User: What surface does the binder cover on this LptE family protein from the FCB group?

Target: MRTRGRMKRLVVCFMFLLGAFGCAHYSTTAGLVGGIRTVAIPTADNQTPEVDVAQRLTERAVDAFLADSRLRVVDEESADALLLLQVNQLEDEPFTYTAGEVTEQYRYRLFVEVTLQRTGGDVLLEMGQLTGFGTYDAALPDEDDQGREPAIDAAMDMVIEEIVDRITASW

Starting binder: DEELERILRILQIIQAIMIIRNARRMLRQLREMMERRRERGQSTPEADERLRRRMRQVREFIRAKLRFIIRAILD

A model of the two together, with the target as the first chain:
């Protein structure tokens, strides 16, 4: 009557091993909810009148994920997840003033809705609307050369850094 | 489903209205920027033309969204 005791021990060991695999799997693959390893970044949806903002944001996001390298950037058909970006709003507002209440700097603000979604499936992470900003001098005569372009880049990088941080938070 | 399609169309119209509000704010900001530069004697032909070009782009964007709303309502 020894086999009954051995069978109970084998079942307990098997259940324990299954539990250990489950825990270890989640721990070792926890780069993100759902254990994704690849991401696609479709061109951002642009809800603003600035034509180039969506493409520019998308390219900078791709570059940031490539540099981070914890997720592999692949095409949409092959990806475990999609990073969905929507540019909702842009602002250029007075930010700092001289003593005479004359605008010294403007602030560029970028508002981006961000969702990470499993390809063909459920939402993995809804980040809501992220905001980035950069500043540029009011006195410069040429906006292409004045630091509005670097201010846009700074605003985009703020948003992208937050996206990368949230996606890789459990890495 | 017809009910879902109608709801989505209404939401698209509401979204378009909010987009137009944001674009009108941008247009106001550009006008104020041009006026402030003029008041400070900082206007140049090149900078003013860039600001006018951006304002034209915003106005055309608003017109396109208004046409979308009108078509969505008449449909």
């Amino acid at each position: 009557m020894r086999t009954r005791g051995r069978m109970k021990r084998l079942v307990v060991c098997f259940m324990f091993l299954l539990g250990a695999f489950g825990c270890a799997h989640y721990s070792t693959t926890a780069g993100l909810v759902g254990g994704i390893r690849t991401v696609a970044i479709p061109t951002a949806d642009n809800q603003t009148p600035e034509v180039d903002v969506a493409q520019r944001l998308t390219e900078r996001a791709v570059d940031a994920f490539l540099a981070d390298s914890r997720l592999r950037v692949v095409d949409e058909e092959s990806a475990d997840a999609l990073l969905l970006l929507q540019v909702n709003q842009l602002e250029d507002e007075p930010f700092t003033y001289t003593a005479g209440e004359v605008t010294e700097q403007y602030r560029y603000r970028l508002f981006v809705e961000v969702t990470l979604q499993r390809t063909g499936g459920d939402v993995l992470l809804e980040m809501g609307q992220l905001t980035g900003f950069g500043t540029y001098d009011a006195a410069l005569p040429d906006e292409d050369d004045q630091g509005r372009e670097p201010a846009i880049d700074a605003a985009m990088d703020m948003v992208i850094e937050e996206i990368v941080d949230r996606i890789t938070a459990s890495w | 489903d017809e009910e879902l399609e109608r709801i989505l169309r209404i939401l698209q119209i509401i979204q378009a209205i909010m987009i137009i509000r944001n674009a009108r704010r941008m247009l106001r900001q550009l006008r104020e920027m041009m006026e402030r530069r003029r008041e400070r004697g900082q206007s140049t032909p090149e900078a003013d033309e860039r600001l006018r070009r951006r304002m034209r782009q915003v106005r055309e964007f608003i017109r396109a969204k208004l046409r979308f709303i009108i078509r969505a309502i008449l449909d």

Advisor: Two helices of the 75-residue minibinder lie across the target's strands around Gln89 to Pro94 and Tyr106, and reach the loops carrying Pro49, Val102 and Asp142. The surface mixes acidic side chains with small nonpolar patches. All structures and binding effects here are computed predictions, not measurements.

User: Each round alters the best binder so far, the parent. Is the target predicted to be bound less tightly after Phe61Tyr?

Advisor: Yes, far less tightly. Phe61, on the second helix, rests against the target's Thr48 and Pro49, while the variant cannot be placed reliably. The added hydroxyl may be hard to accommodate there.

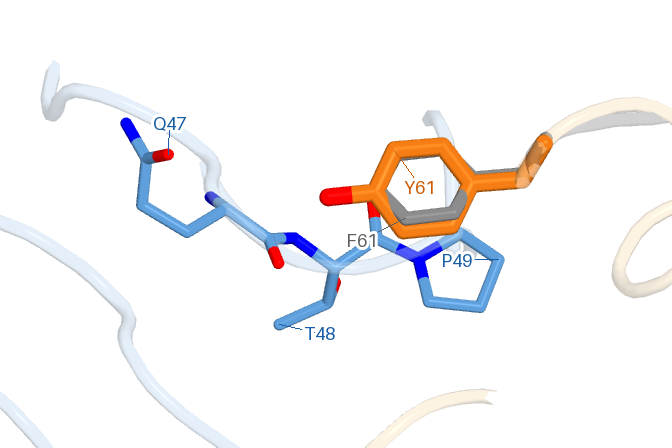
Phe61Tyr overlaid on the parent's pose near target Gln47, Thr48 and Pro49, with the old side chain gray, the new orange and target residues blue. The close-ups each come from a single predicted structure, whose polar contacts are dashed; the description keeps to bonds found in a majority of the models.

User: Should Asn22Leu be considered a predicted downgrade from the parent?

Advisor: Yes, a large one. Asn22, on the first helix, lies against the target's Gln89, and with leucine no dependable complex emerges. This polar spot plausibly suits a small amide better than a branched hydrocarbon.

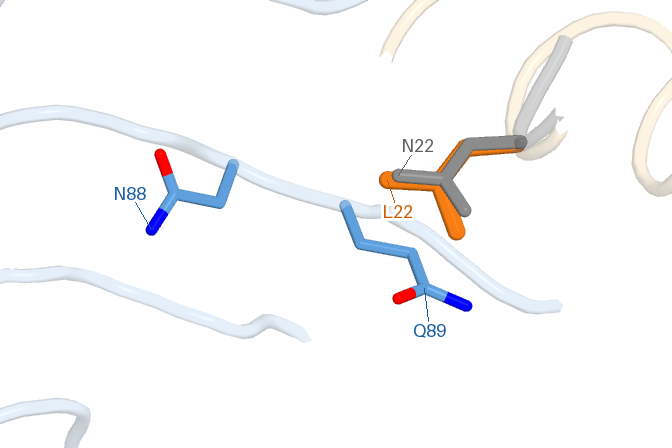
Asn22Leu overlaid on the parent's pose beside target Asn88 and Gln89.

User: Is the variant with Met26Gln and Arg40Asn predicted to be a stronger binder?

Advisor: Yes, stronger, and it becomes the parent. Both sit on the first helix. Met26 leans on the target's Pro49 and Leu90, whereas glutamine only grazes those and Glu50. Asn40 keeps arginine's contact with target Val102 but loses its hydrogen bond to the Thr103 backbone. These thinner contacts don't explain the gain, and neither substitution can take the credit alone.

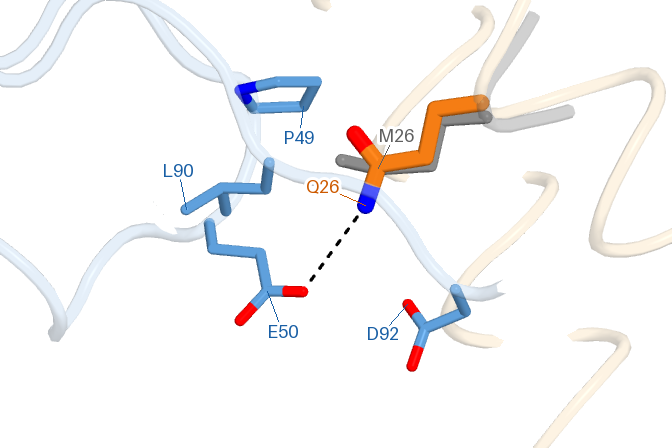
Met26Gln among target Pro49, Glu50, Leu90 and Asp92.

User: Would Gln26Ile be expected to mature affinity?

Advisor: No, it erodes predicted affinity. Isoleucine restores nonpolar contact with the target's Pro49 and Leu90, yet that is not enough. With target Glu50 and Asp92 nearby, the site may prefer a side chain that can donate hydrogen bonds.

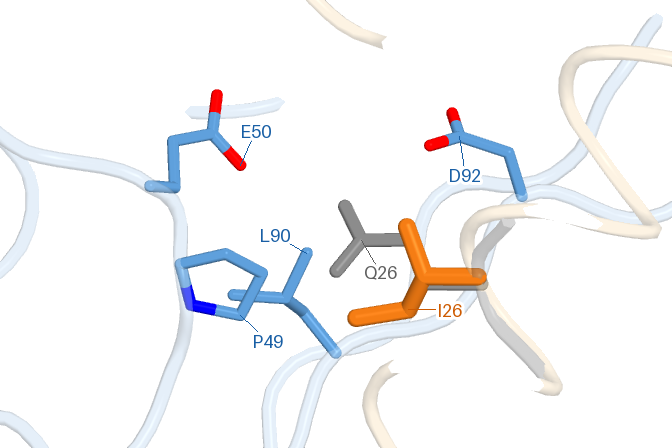
Gln26Ile near target Pro49, Glu50, Leu90 and Asp92.

User: Will modelled binding be looser after Met33Arg?

Advisor: Yes, looser. Met33, on the first helix, lies against the target's Asp92 and Tyr106. Arginine stays on Tyr106, adds a salt bridge and backbone hydrogen bond with Asp92, and bonds to Tyr136. Binder Gln26 also settles against Pro49. However, binder Gln29 loses its bond to the Asp92 backbone, and Arg36 and Arg50 lose packing against target Pro94 and Asp142. The new bonds seem to come at the expense of the surrounding fit.

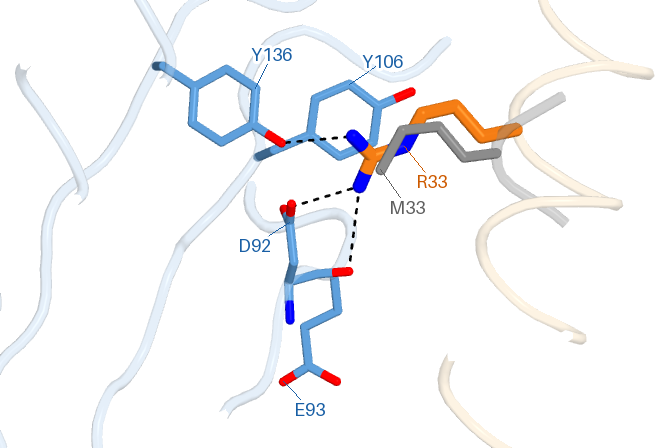
Met33Arg with target Asp92, Glu93, Tyr106 and Tyr136.

User: Do the predictions make Arg36Phe a downgrade?

Advisor: Yes, a severe one. Arg36, further along the first helix, rests on the target's Pro94 and Tyr106 and hydrogen-bonds to that tyrosine. The phenylalanine variant has no trustworthy placement. A rigid ring probably cannot replace arginine's flexible stem and charged tip.

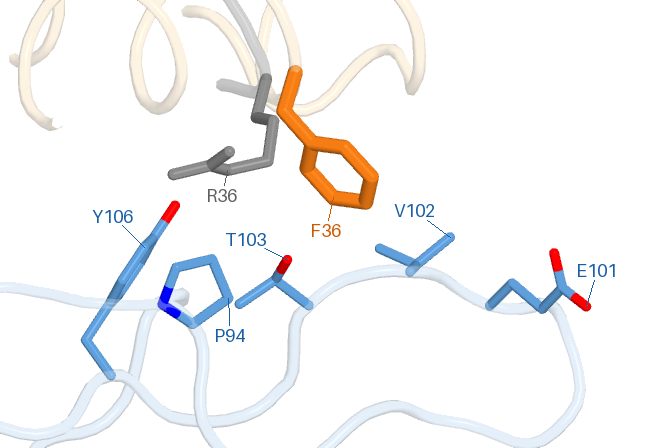
Arg36Phe near target Pro94, Val102, Thr103 and Tyr106.

User: Does pairing Arg50Phe with Lys65Gln give a stronger predicted binder?

Advisor: No, a much weaker one, with no reliable docking. On the second helix, Arg50 forms a salt bridge with the target's Asp142, while Lys65 has no consistent partner. Losing the charge pair is a plausible cause, but the two substitutions cannot be separated.

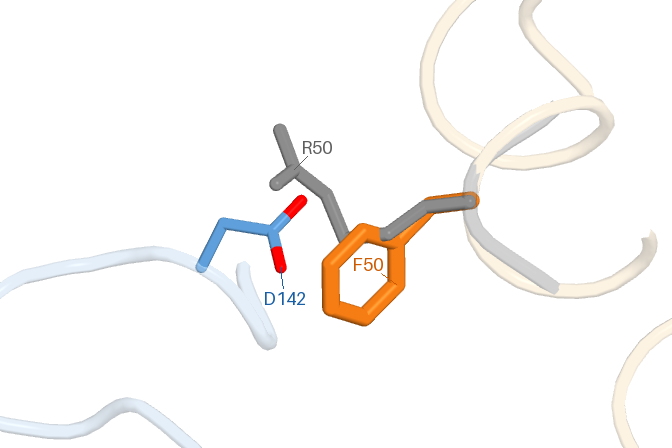
Arg50Phe overlaid on the parent's pose beside target Asp142.

User: Would Gln29Glu together with Met33Gln count as affinity-maturing in the predictions?

Advisor: No, computed affinity falls. On the first helix, Gln29 touches the target's Glu91 and hydrogen-bonds to Glu93 and the Asp92 backbone. Glutamate keeps only the backbone bond and puts negative charge near Glu93. Gln33 retains target Tyr106 and bonds to Tyr136 but leaves Asp92, while binder Gln26 gains contact with Pro49. Repulsion is a reasonable suspect, though either substitution could contribute.

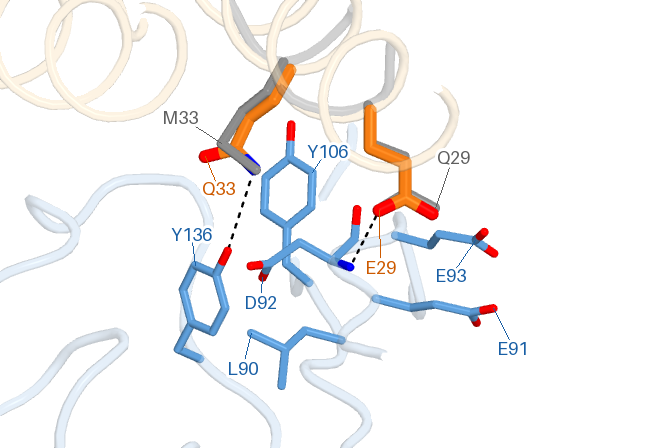
Gln29Glu and Met33Gln with target Glu91, Asp92, Glu93, Tyr106 and Tyr136.

User: Is the target expected to be held less tightly after Asn22Gln?

Advisor: Yes, much less tightly. Glutamine touches the target's Gln89 as asparagine does, but binder Arg25 loses its salt bridge to target Glu91. Since leucine also fares badly, position 22 appears sensitive to shape as well as polarity, with one extra methylene enough to disturb a neighbor.

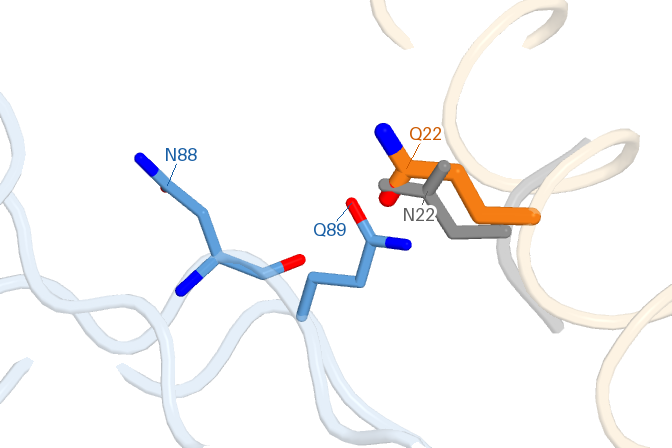
Asn22Gln beside target Asn88 and Gln89.

User: Should we regard Phe61Ala as a modelled downgrade?

Advisor: Yes, a major one. The parent's ring covers the target's Gln47, Thr48 and Pro49, and with only a methyl group there the binding mode becomes uncertain. Together with the tyrosine result, this suggests the loop needs a large, wholly nonpolar partner.

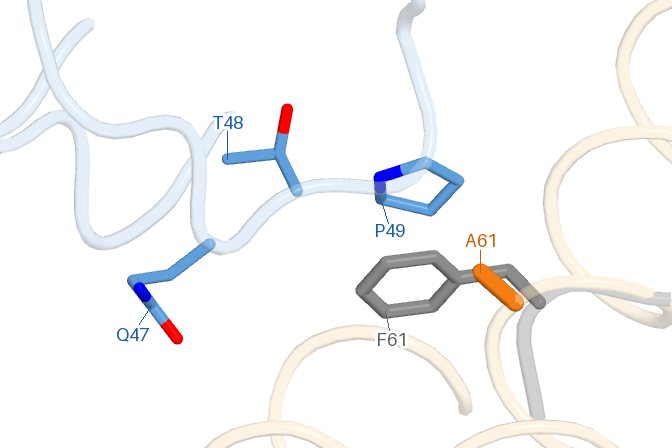
Phe61Ala overlaid on the parent's pose at target Gln47, Thr48 and Pro49.

User: Is the Arg36Tyr and Lys65Leu variant computed to bind more strongly?

Advisor: No, far more weakly, and its position on the target is unresolved. It gives up the arginine that meets target Pro94 and Tyr106, along with a lysine that has no stable contact. The result echoes Arg36Phe, pointing toward the aromatic ring, although Lys65Leu may share responsibility.

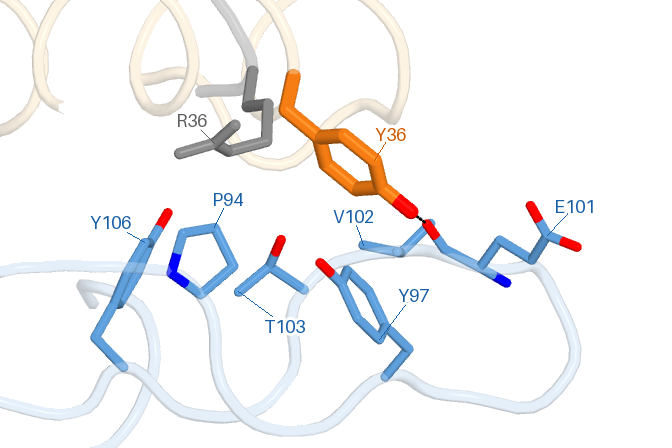
Arg36Tyr near target Pro94, Tyr97, Val102 and Tyr106.

User: Would Val58Ser be a predicted affinity-maturing change?

Advisor: Yes, it matures predicted affinity and is carried forward. Serine, on the second helix, touches the target's Pro49 just as valine does. The gains appear on the first helix: binder Ala23 meets Pro49, and Gln26 rests on target Leu90 and hydrogen-bonds to Asp92. The smaller side chain may let the helices settle closer around the proline.

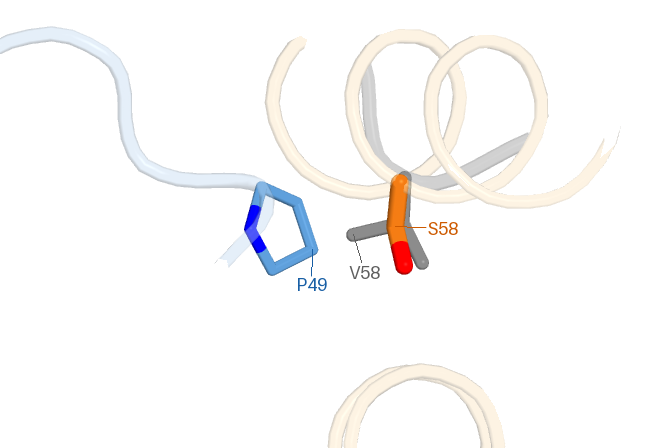
Val58Ser next to target Pro49.

User: Does the predicted grip on the target loosen after Ile19Ala?

Advisor: No, it tightens, making this the new parent. Ile19, on the first helix, presses against the target's Gln47, which alanine only brushes. Binder Gln15 now takes up contact with Gln47 and hydrogen-bonds to target Gln86, and Met33 regains contact with Asp92. Removing bulk apparently lets a polar neighbor reach this polar surface.

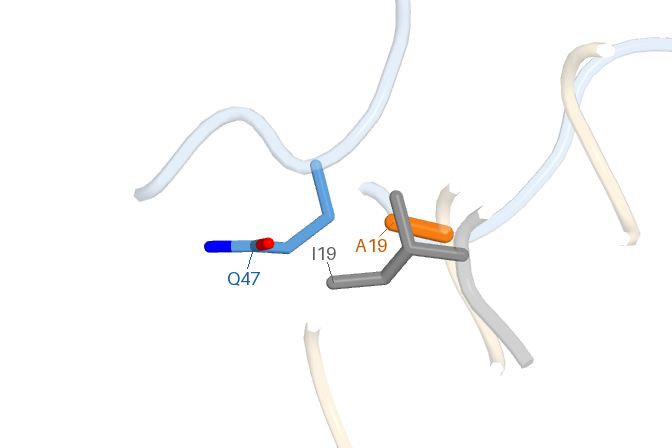
Ile19Ala next to target Gln47.

User: Is Gln26Gly combined with Phe61Gln expected to be a downgrade?

Advisor: Yes, a steep one, leaving no credible arrangement of the complex. In this parent, Gln26 hydrogen-bonds to the target's Glu50 and Asp92 and touches Leu90, while Phe61 covers Gln47 through Pro49. Both side chains are lost, and glycine can also destabilize a helix, so the drop cannot be assigned to just one.

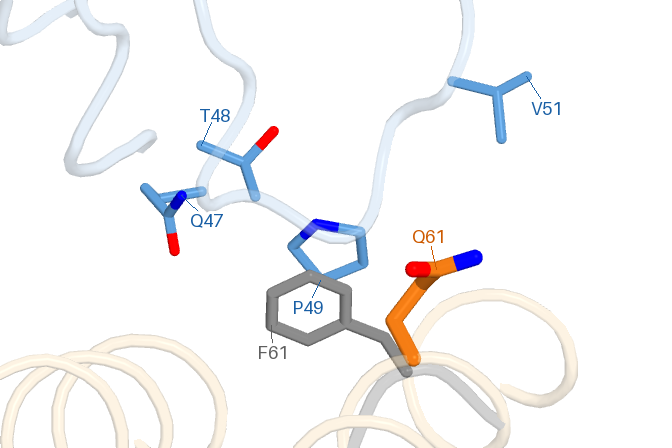
Phe61Gln overlaid on the parent's pose near target Gln47, Thr48, Pro49 and Val51.

User: Do Asn22Ser and Gln42Arg together make a stronger modelled binder?

Advisor: No, a far weaker one. Asn22 by now hydrogen-bonds to the target's Asn88 backbone and touches Gln89, whereas serine only skims Asn88 through Leu90. In the binder's loop, Gln42 lies against target Ala138 and Ala139, while arginine bonds to the Thr103 backbone instead. Binder Arg25 gains a bond to Gln89, but Gln26 loses its bond to Asp92 and Met33 its contact there. This fits the sensitivity of position 22 without clearing Gln42Arg.

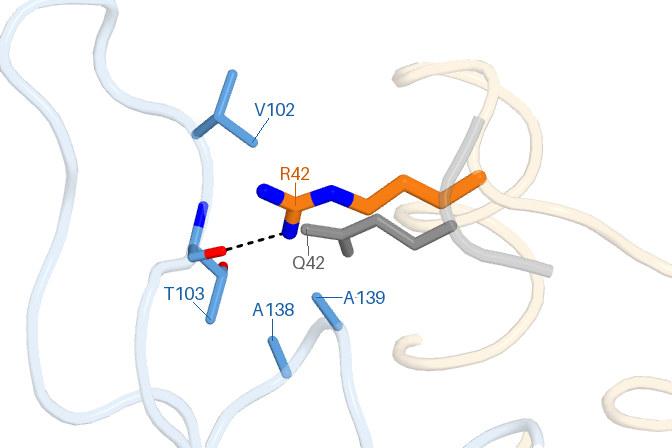
Gln42Arg among target Val102, Thr103, Ala138 and Ala139.

User: Would Arg25Lys be expected to mature affinity?

Advisor: No, predicted affinity stays about flat, so the parent is kept. Lysine preserves the first helix's salt bridge to the target's Glu91, and binder Arg50 picks one up with Asp142. Either positive side chain seems adequate at position 25.

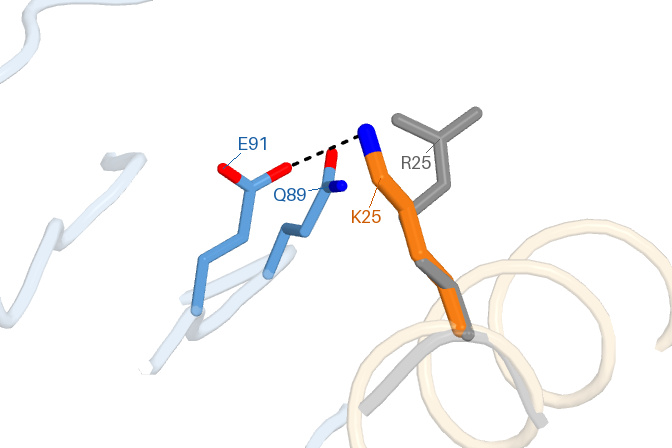
Arg25Lys near target Gln89 and Glu91, with the parent overlaid on the variant's pose.

User: Is the target predicted to be bound less tightly after Gln57Val?

Advisor: No, about equally tightly, and the parent stays. Gln57, on the second helix, scarcely reaches the target's Pro49. Valine makes fuller nonpolar contact, but that brings no evident benefit.

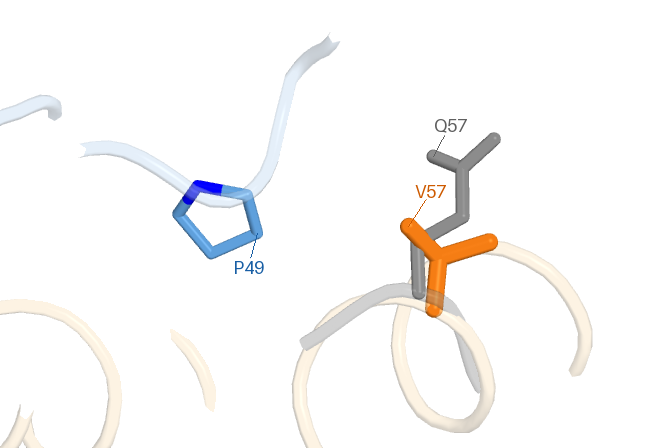
Gln57Val next to target Pro49.

User: Which design comes out best overall?

Advisor: The one carrying Ile19Ala, Met26Gln, Arg40Asn and Val58Ser. It is predicted to bind far better than the start, with a confidently modelled interface.

Final binder: DEELERILRILQIIQAIMAIRNARRQLRQLREMMERRRENGQSTPEADERLRRRMRQSREFIRAKLRFIIRAILD

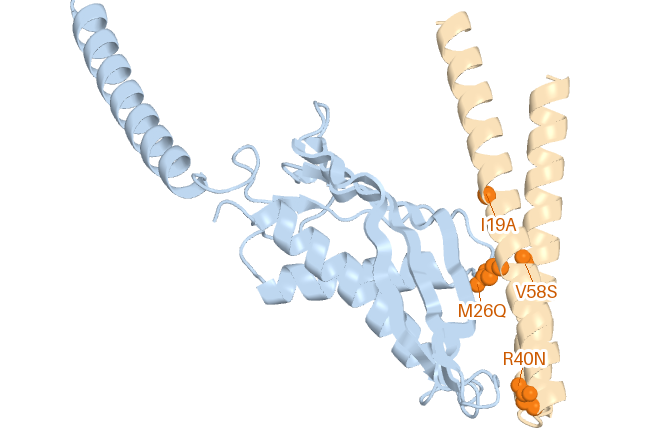
The final complex, with the target pale blue, the binder pale orange and side chains that differ from the start as orange spheres.

User: What does this target want from a binder?

Advisor: The predictions favor phenylalanine at binder position 61, covering the target's Gln47 to Pro49 loop, with small residues nearby: serine at 58 and alanine at 19, the latter apparently making room for Gln15. Along the target's strands, they favor asparagine at 22 against Asn88 and Gln89, a positive charge at 25 for Glu91, and glutamine at 26 to bond with Glu50 and Asp92. They also favor keeping Met33 against target Tyr106 and Arg36 against Pro94. Binder Gln29 beside Asp92 and Arg50 at the acidic Asp142 loop look worth retaining, and Asn40 belongs to an improved pair, though these are only tested alongside other substitutions.

The predictions disfavor tyrosine or alanine at 61, reshaping the side chain at 22, isoleucine at 26, arginine at 33, an aromatic ring at 36 and, less certainly, negative charge at 29. Extra contacts at one position are no guarantee, and the two single substitutions that improve modelled binding both shrink a side chain while other residues gain contact.